Antibody recognition of a DUF3850 domain-containing protein

The target is a DUF3850 domain-containing protein from Micromonosporaceae, possibly one domain of it.

Target sequence: MRNDPLVKVGDTVSLNTGDYCYGLGRLVLRVTRVDDGAQHPGIEWVHLVGVEVVGGEDQRFRSIVVRADALRRPGAVTRPARRRP

Starting antibody Fv: VH: EVQLVESGGGLVQPGGSLRLSCAASGFTFSSYAMNWVRQAPGKGLEWVGEISKKSQSYTTHYAESVKGRFTISRDDSKNSLYLQMNSLKTEDTAVYYCARLDYRREGYPLYYLGFDPWGQGTTVTVSS VL: DIVMTQTPLSLSVTPGQPASISCKSSQSLLNHDGKSLLNWVLQKPGQSPQRLIYEASNRSSGVPDRFSGSGSGTDFTLKISRVEAEDVGVYYCMQVLAFYTFGQGTKLEIK

Predicted structure:
Amino acid sequence: MRNDPLVKVGDTVSLNTGDYCYGLGRLVLRVTRVDDGAQHPGIEWVHLVGVEVVGGEDQRFRSIVVRADALRRPGAVTRPARRRP
Amino acid sequence: EVQLVESGGGLVQPGGSLRLSCAASGFTFSSYAMNWVRQAPGKGLEWVGEISKKSQSYTTHYAESVKGRFTISRDDSKNSLYLQMNSLKTEDTAVYYCARLDYRREGYPLYYLGFDPWGQGTTVTVSS
Amino acid sequence: DIVMTQTPLSLSVTPGQPASISCKSSQSLLNHDGKSLLNWVLQKPGQSPQRLIYEASNRSSGVPDRFSGSGSGTDFTLKISRVEAEDVGVYYCMQVLAFYTFGQGTKLEIK
């Protein structure tokens, strides 16, 4: 099919102001919904809904549109651990 | 004409199971996320769950009150949405509506606009 | 979870008079572009629910212009400029930011 998805429900994304539309600073979001969003030619965008996290504490729900390149940046997407040694 | 018609409601004992269906017509069913919403007698509306559209890989999401007991599925070739209800409780007694998630087709990004249309509802009674 | 709180829960109105229903959310419903992800839904007696308003202020197709929605963020109002007999029913506000939550409903009756 395709490569692994850039982001899944349950992932945490770490974003800076320029990484998402109308960005207002650093945003840490635990993803609750991934939509296909509208895509612009030549720019790939991902529509996410999730819970904003500040200092390890859940804050509020956010709906954002994120550049795919921002999600490809090392460390931008953190997946929950599934195994326990 | 865009239309949703639920069926499969009835009387069932606690601990029992029931399968609801929703027949869709008048629109491209595979292009829309679909939802179940219920209404207990004399009470308000309560969202039950959603199954996403084909392009979103049919992911499902449930209200906490039904998670683990209810399963939403769909068959796009039959324009049909289903709700499998297991381990039924008296508090599951309600009219169950199917509803289409509407979205903005113009501009970017895609926005969800709530439910339009709603079906006529089918009644589930869970009683000893 | 986002809690939606409606006031009043019941409203009795003389035909031809205005009606106003308030809805408050426990957090902002603003989308990234400044639109508020808030619906108003009407359930007439014995009928299925129907969407009246989306994005806080946009009327659904076929909804008379005597219905208007306003507000942004956390505070929203549905107004009916001149209530008619056909407007009786229960009005729900509904957030669509994080899946879906309904207010308790406001029952509108004609006196």

The site consists of strands and adjoining loops. It includes a charged patch of Arg33, Asp35 and Asp36, a stretch from Phe61 to Val65 with several hydrophobic side chains, and the loop residues Cys21, Tyr22 and Ala38. Antibody residues are labelled heavy or light and numbered sequentially along each chain. All structures and outcomes here are predicted by computation, and none has been measured. Each variant is compared with the baseline, the best design so far, which is initially the starting Fv.

Light Asp33Lys is a poorer predicted binder. The original CDR-L1 aspartate has no consistent target contact, and the variant cannot be placed reliably, so the contacts do not explain the cost of reversing this charge.

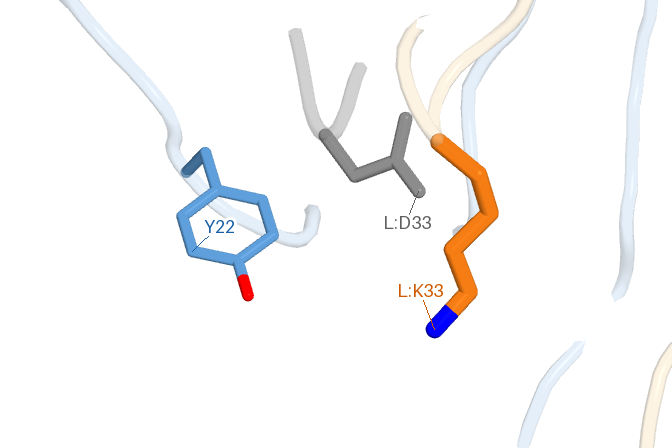
Light Asp33Lys is shown near target Tyr22, with the old side chain gray, the new one orange and the target blue. Each close-up shows one of several predicted models, with close polar atoms joined by dashes; the text follows the consensus of the predictions, so the two can differ.

Heavy Lys53Ser + heavy Gly107Asp + light Phe99Ser ranks lower. In the baseline, light Phe99 rests against target Arg33, heavy Lys53 grazes target Asp36, and heavy Gly107 has no regular partner. Losing the ring beside the arginine may matter, but the new arrangement is uncertain and no mutation can be singled out.

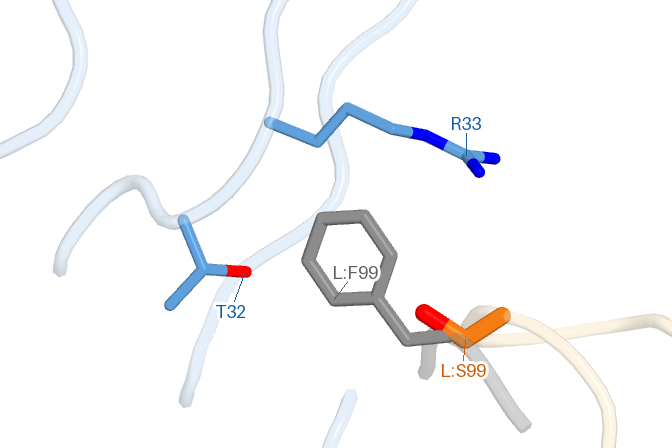
Light Phe99Ser is shown with target Thr32 and Arg33.

With heavy Leu110His + light Gln27Tyr + light Ala98Val, predicted binding is weaker. Heavy Leu110 originally makes a backbone hydrogen bond with target His47, while both light residues lie against target Phe61. Larger side chains might crowd that ring, though the variant yields no dependable structure to confirm it.

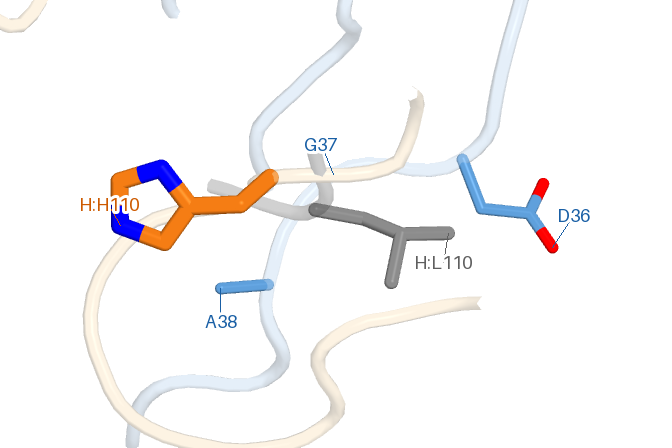
Heavy Leu110His is shown with target Asp36, Gly37 and Ala38.

Light Gln27Arg is computed to be strongly unfavorable. The glutamine both touches target Phe61 and hydrogen-bonds to its backbone, whereas the arginine variant has no clear binding mode. A longer, charged side chain probably cannot reproduce the fit of the neutral amide.

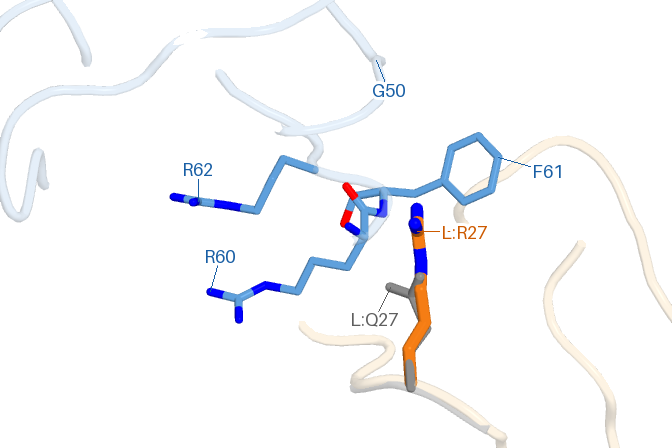
Light Gln27Arg is overlaid on the baseline pose beside target Arg60, Phe61 and Arg62.

Light Leu97Gln ranks far lower. This CDR-L3 leucine sits against target Phe61 and Ser63, and the antibody's position becomes uncertain without it. A polar amide is presumably a poor substitute for hydrocarbon next to the phenyl ring.

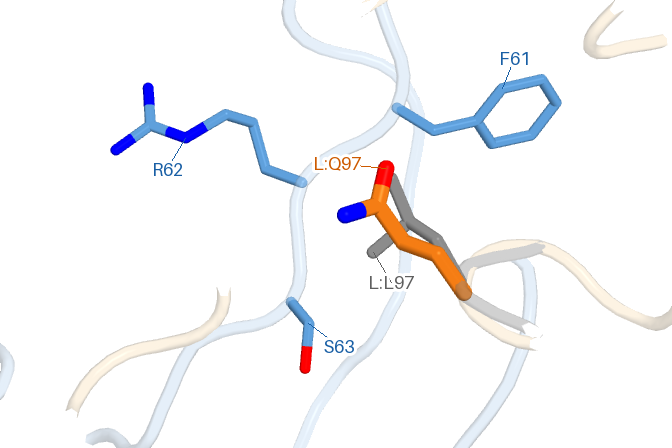
Light Leu97Gln is overlaid on the baseline pose beside target Phe61, Arg62 and Ser63.

The modelled interface deteriorates with heavy Glu50Met. The glutamate forms a salt bridge with target Arg33, which neutral methionine cannot do. That loss is the likely cause, although the variant's own contacts are unresolved.

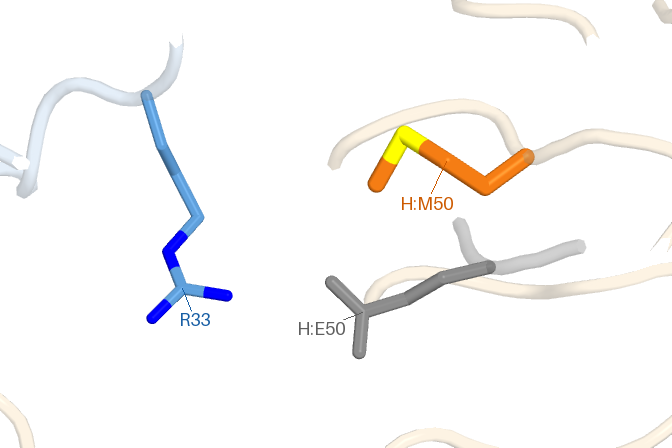
Heavy Glu50Met is shown with target Arg33.

Heavy Gln56Arg + heavy Tyr112Glu + light His32Phe is a better predicted binder and becomes the baseline. Where heavy Gln56 only brushes the target, arginine lies along target Val34 and Asp35 and forms a salt bridge with Asp36. Nearby, heavy Lys53 gains a salt bridge with target Asp35. Light Phe32 keeps the histidine's contact with target Val65 and adds Tyr22 and Ile64, a suitable setting for a nonpolar ring. Heavy Glu112 trades a hydrogen bond to target Asp35 for packing and a salt bridge with Arg33, but brings its negative charge close to that of Asp35. This comparison alone cannot apportion the gain.

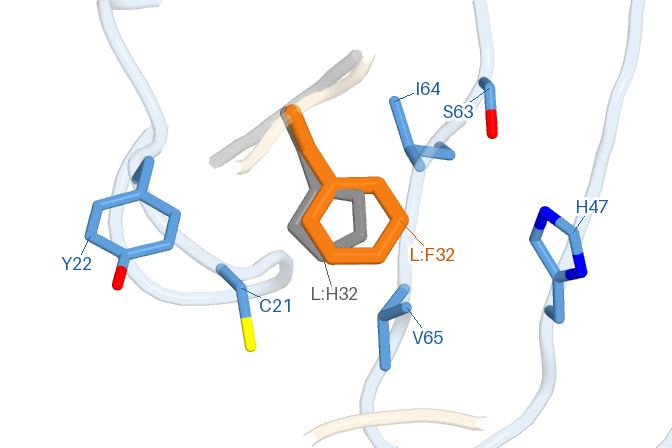
Light His32Phe is shown among target residues including Tyr22, Ile64 and Val65.

Predicted binding is much weaker with heavy Pro109Leu. The proline nestles against target Ala38 and Val65, while the leucine variant has no trustworthy placement. Since both residues are nonpolar, proline's compact shape or its restraint of the CDR-H3 backbone may be what counts.

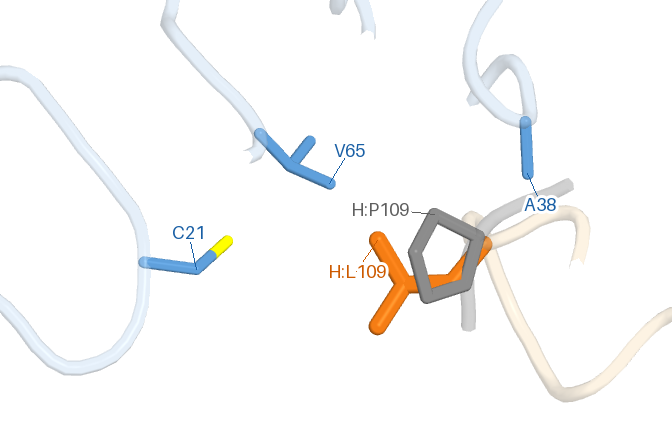
Heavy Pro109Leu is shown with target Cys21, Ala38 and Val65.

The modelled interface improves with heavy Tyr108Phe, which is carried forward. The ring retains its contacts with target Cys21, Ala38 and Trp45 and now also reaches Val65. These largely nonpolar surroundings plausibly accommodate it better without the hydroxyl, which is costly to remove from water.

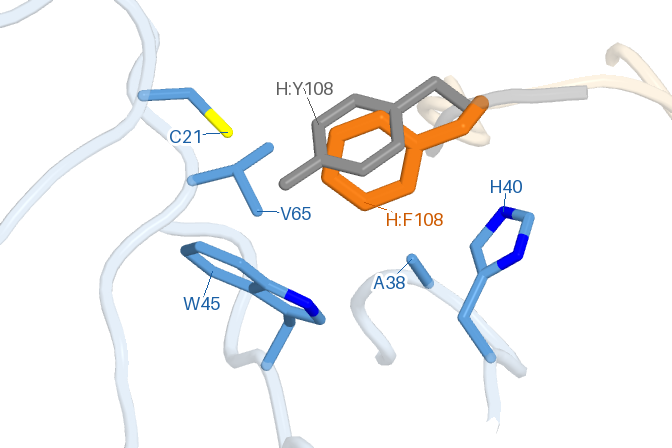
Heavy Tyr108Phe is shown with target Cys21, Ala38, His40, Trp45 and Val65.

Heavy Arg56Met + light Phe99Leu + light Tyr100Met is computed to be unfavorable. Heavy Met56 still lies along target Val34 to Asp36 but loses the salt bridge. Light Leu99 only skims target Arg33, where the phenylalanine makes fuller contact, and light Met100 loses the tyrosine's hydrogen bond to that arginine. Any of these losses around the charged patch could contribute.

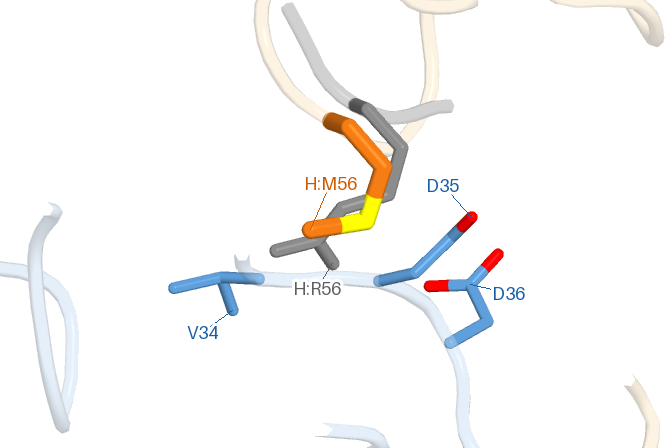
Heavy Arg56Met is shown with target Val34, Asp35 and Asp36.

Heavy Phe108Leu + heavy Glu112Thr + light Leu97Asn is a far poorer predicted binder. The mutations remove the ring beside target Cys21 and Trp45, a salt bridge to target Arg33, and a nonpolar partner of target Phe61. No convincing complex emerges, and their separate effects are unknown.

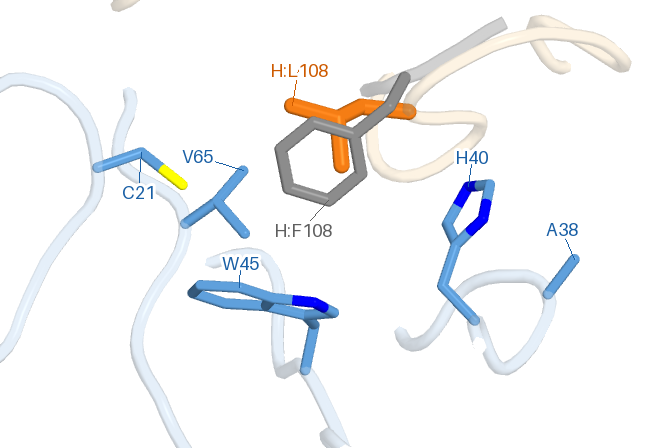
Heavy Phe108Leu is shown with target Cys21, Ala38, His40, Trp45 and Val65.

Heavy Lys53His + light Asn31Leu + light Phe32Ser ranks much lower. In the baseline, heavy Lys53 pairs with target Asp36, light Asn31 hydrogen-bonds to target Ser63, and light Phe32 covers target Tyr22 and Ser63 to Val65. The new geometry is uncertain, but giving up a charge, an amide and a ring together could account for the drop.

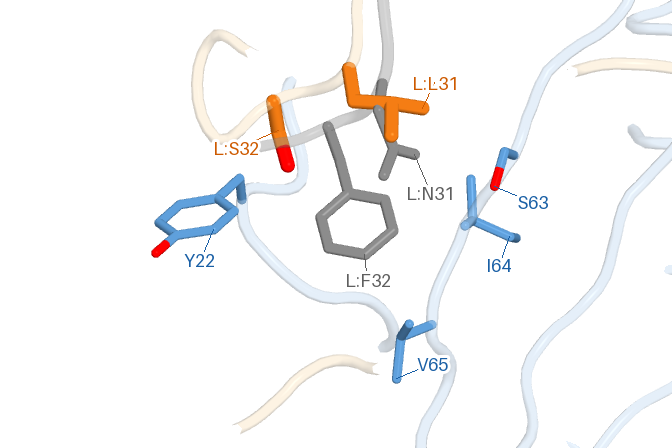
Light Asn31Leu + light Phe32Ser is overlaid on the baseline pose beside target Tyr22, Ser63, Ile64 and Val65.

Predicted binding is stronger with heavy Glu112Tyr, and this return to the starting residue enters the baseline. Tyrosine gives up the salt bridge but hydrogen-bonds to both target Arg33 and Asp35, lying against them and His47. A neutral hydroxyl can donate and accept hydrogen bonds, so it probably suits these opposite charges better than a carboxylate that repels one of them. The earlier gain that accompanied heavy Glu112 therefore likely comes from heavy Arg56, light Phe32 or both.

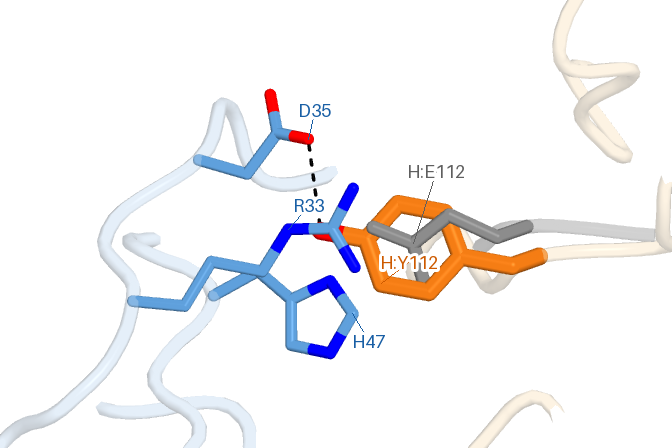
Heavy Glu112Tyr is shown with target Arg33, Asp35 and His47.

With heavy Leu110Glu, the modelled interface deteriorates sharply. Leucine's contact with target Gly37 and Ala38 gives way to a negative charge near target Asp35. That aspartate also loses its salt bridge with heavy Lys53 and its packing with heavy Tyr112, suggesting that the repulsion disturbs neighboring interactions.

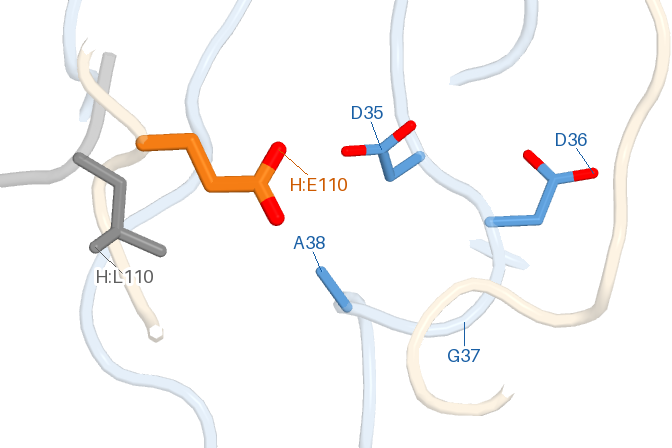
Heavy Leu110Glu is shown with target Asp35, Asp36, Gly37 and Ala38.

Heavy Phe108Leu + light Asp33Met + light Leu97Ala is computed to be highly unfavorable. In the baseline, heavy Phe108 meets target Cys21, light Leu97 meets target Phe61 and Ser63, and light Asp33 scarcely reaches target Tyr22. Shrinking the two hydrophobic side chains may leave gaps, but the variant is too poorly defined to tell.

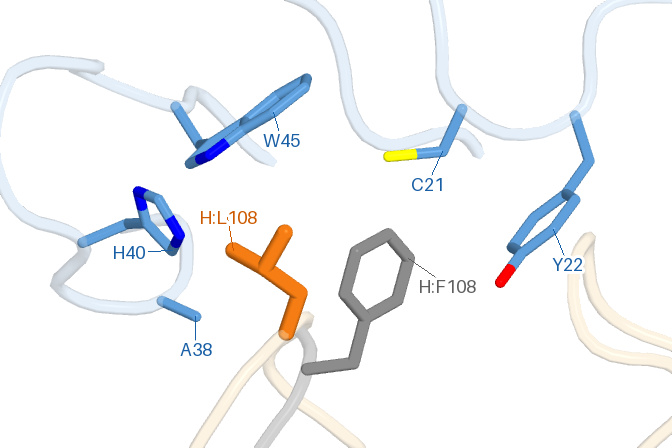
Heavy Phe108Leu is shown with target Cys21, Tyr22, Ala38, His40 and Trp45.

Heavy Tyr111Phe leaves predicted binding essentially unchanged, and the baseline keeps tyrosine. A marginal contact with target His47 fades, which suggests that this hydroxyl contributes little.

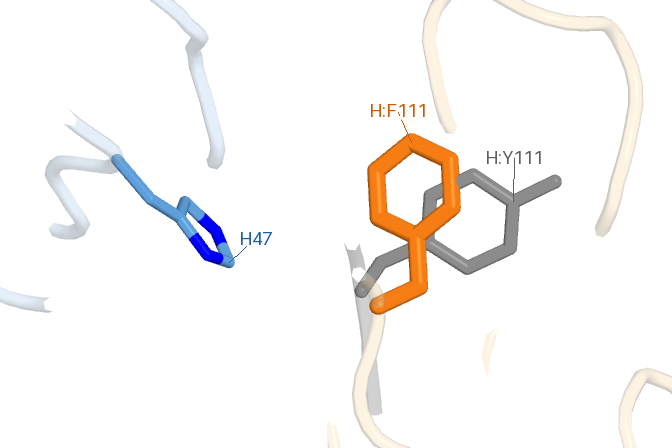
Heavy Tyr111Phe is shown with target His47.

Heavy Arg56His is a poorer predicted binder. Histidine touches target Asp35 and Asp36 and hydrogen-bonds to both the side chain and backbone of Asp36, but it lacks arginine's salt bridge and contact with target Val34. A long, positively charged side chain appears to serve this acidic pair better than a shorter, mostly neutral one.

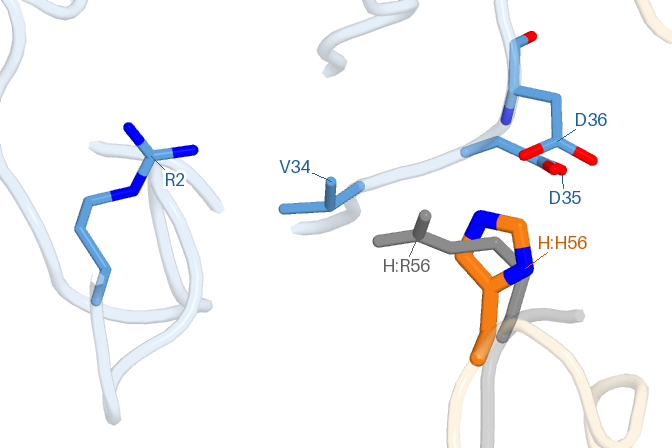
Heavy Arg56His is shown with target Val34, Asp35 and Asp36.

The best design overall is heavy Gln56Arg + heavy Tyr108Phe + light His32Phe. It ranks far higher than the starting Fv, and its interface is predicted with moderate confidence.

Final sequence: VH: EVQLVESGGGLVQPGGSLRLSCAASGFTFSSYAMNWVRQAPGKGLEWVGEISKKSRSYTTHYAESVKGRFTISRDDSKNSLYLQMNSLKTEDTAVYYCARLDYRREGFPLYYLGFDPWGQGTTVTVSS VL: DIVMTQTPLSLSVTPGQPASISCKSSQSLLNFDGKSLLNWVLQKPGQSPQRLIYEASNRSSGVPDRFSGSGSGTDFTLKISRVEAEDVGVYYCMQVLAFYTFGQGTKLEIK

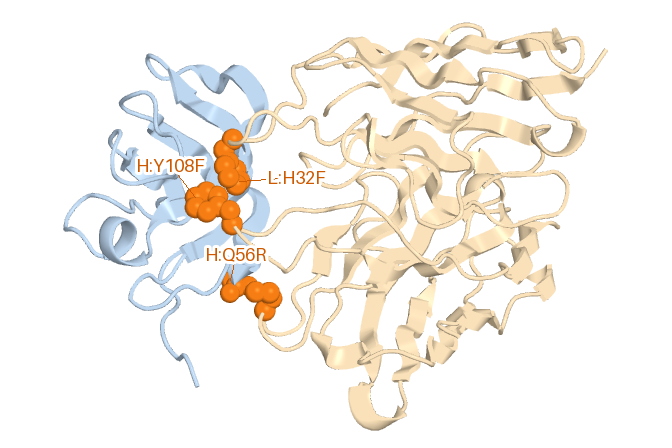
The final complex shows the target in pale blue and the antibody in pale orange, with side chains that differ from the start as orange spheres.

At the charged patch, the predictions favor matching each target charge. Heavy Lys53 and Arg56 supply positive partners for target Asp35 and Asp36, while heavy Glu50 pairs with target Arg33, supported by aromatic light Phe99 and Tyr100. At heavy position 112, which meets both kinds of charge, neutral tyrosine is preferred to glutamate.

Elsewhere they favor nonpolar contact: heavy Phe108 against target Cys21, light Phe32 across target Cys21, Tyr22, Ile64 and Val65, heavy Leu110 against target Gly37 and Ala38, and light Leu97 against target Phe61. The amides of light Gln27 and Asn31 add hydrogen bonds to the target's Phe61 backbone and Ser63, respectively. The predictions argue against placing acidic residues near target Asp35, neutralizing heavy Glu50 or Arg56, making light Leu97 polar, introducing positive charge at light position 27 or 33, and exchanging heavy Pro109 for leucine.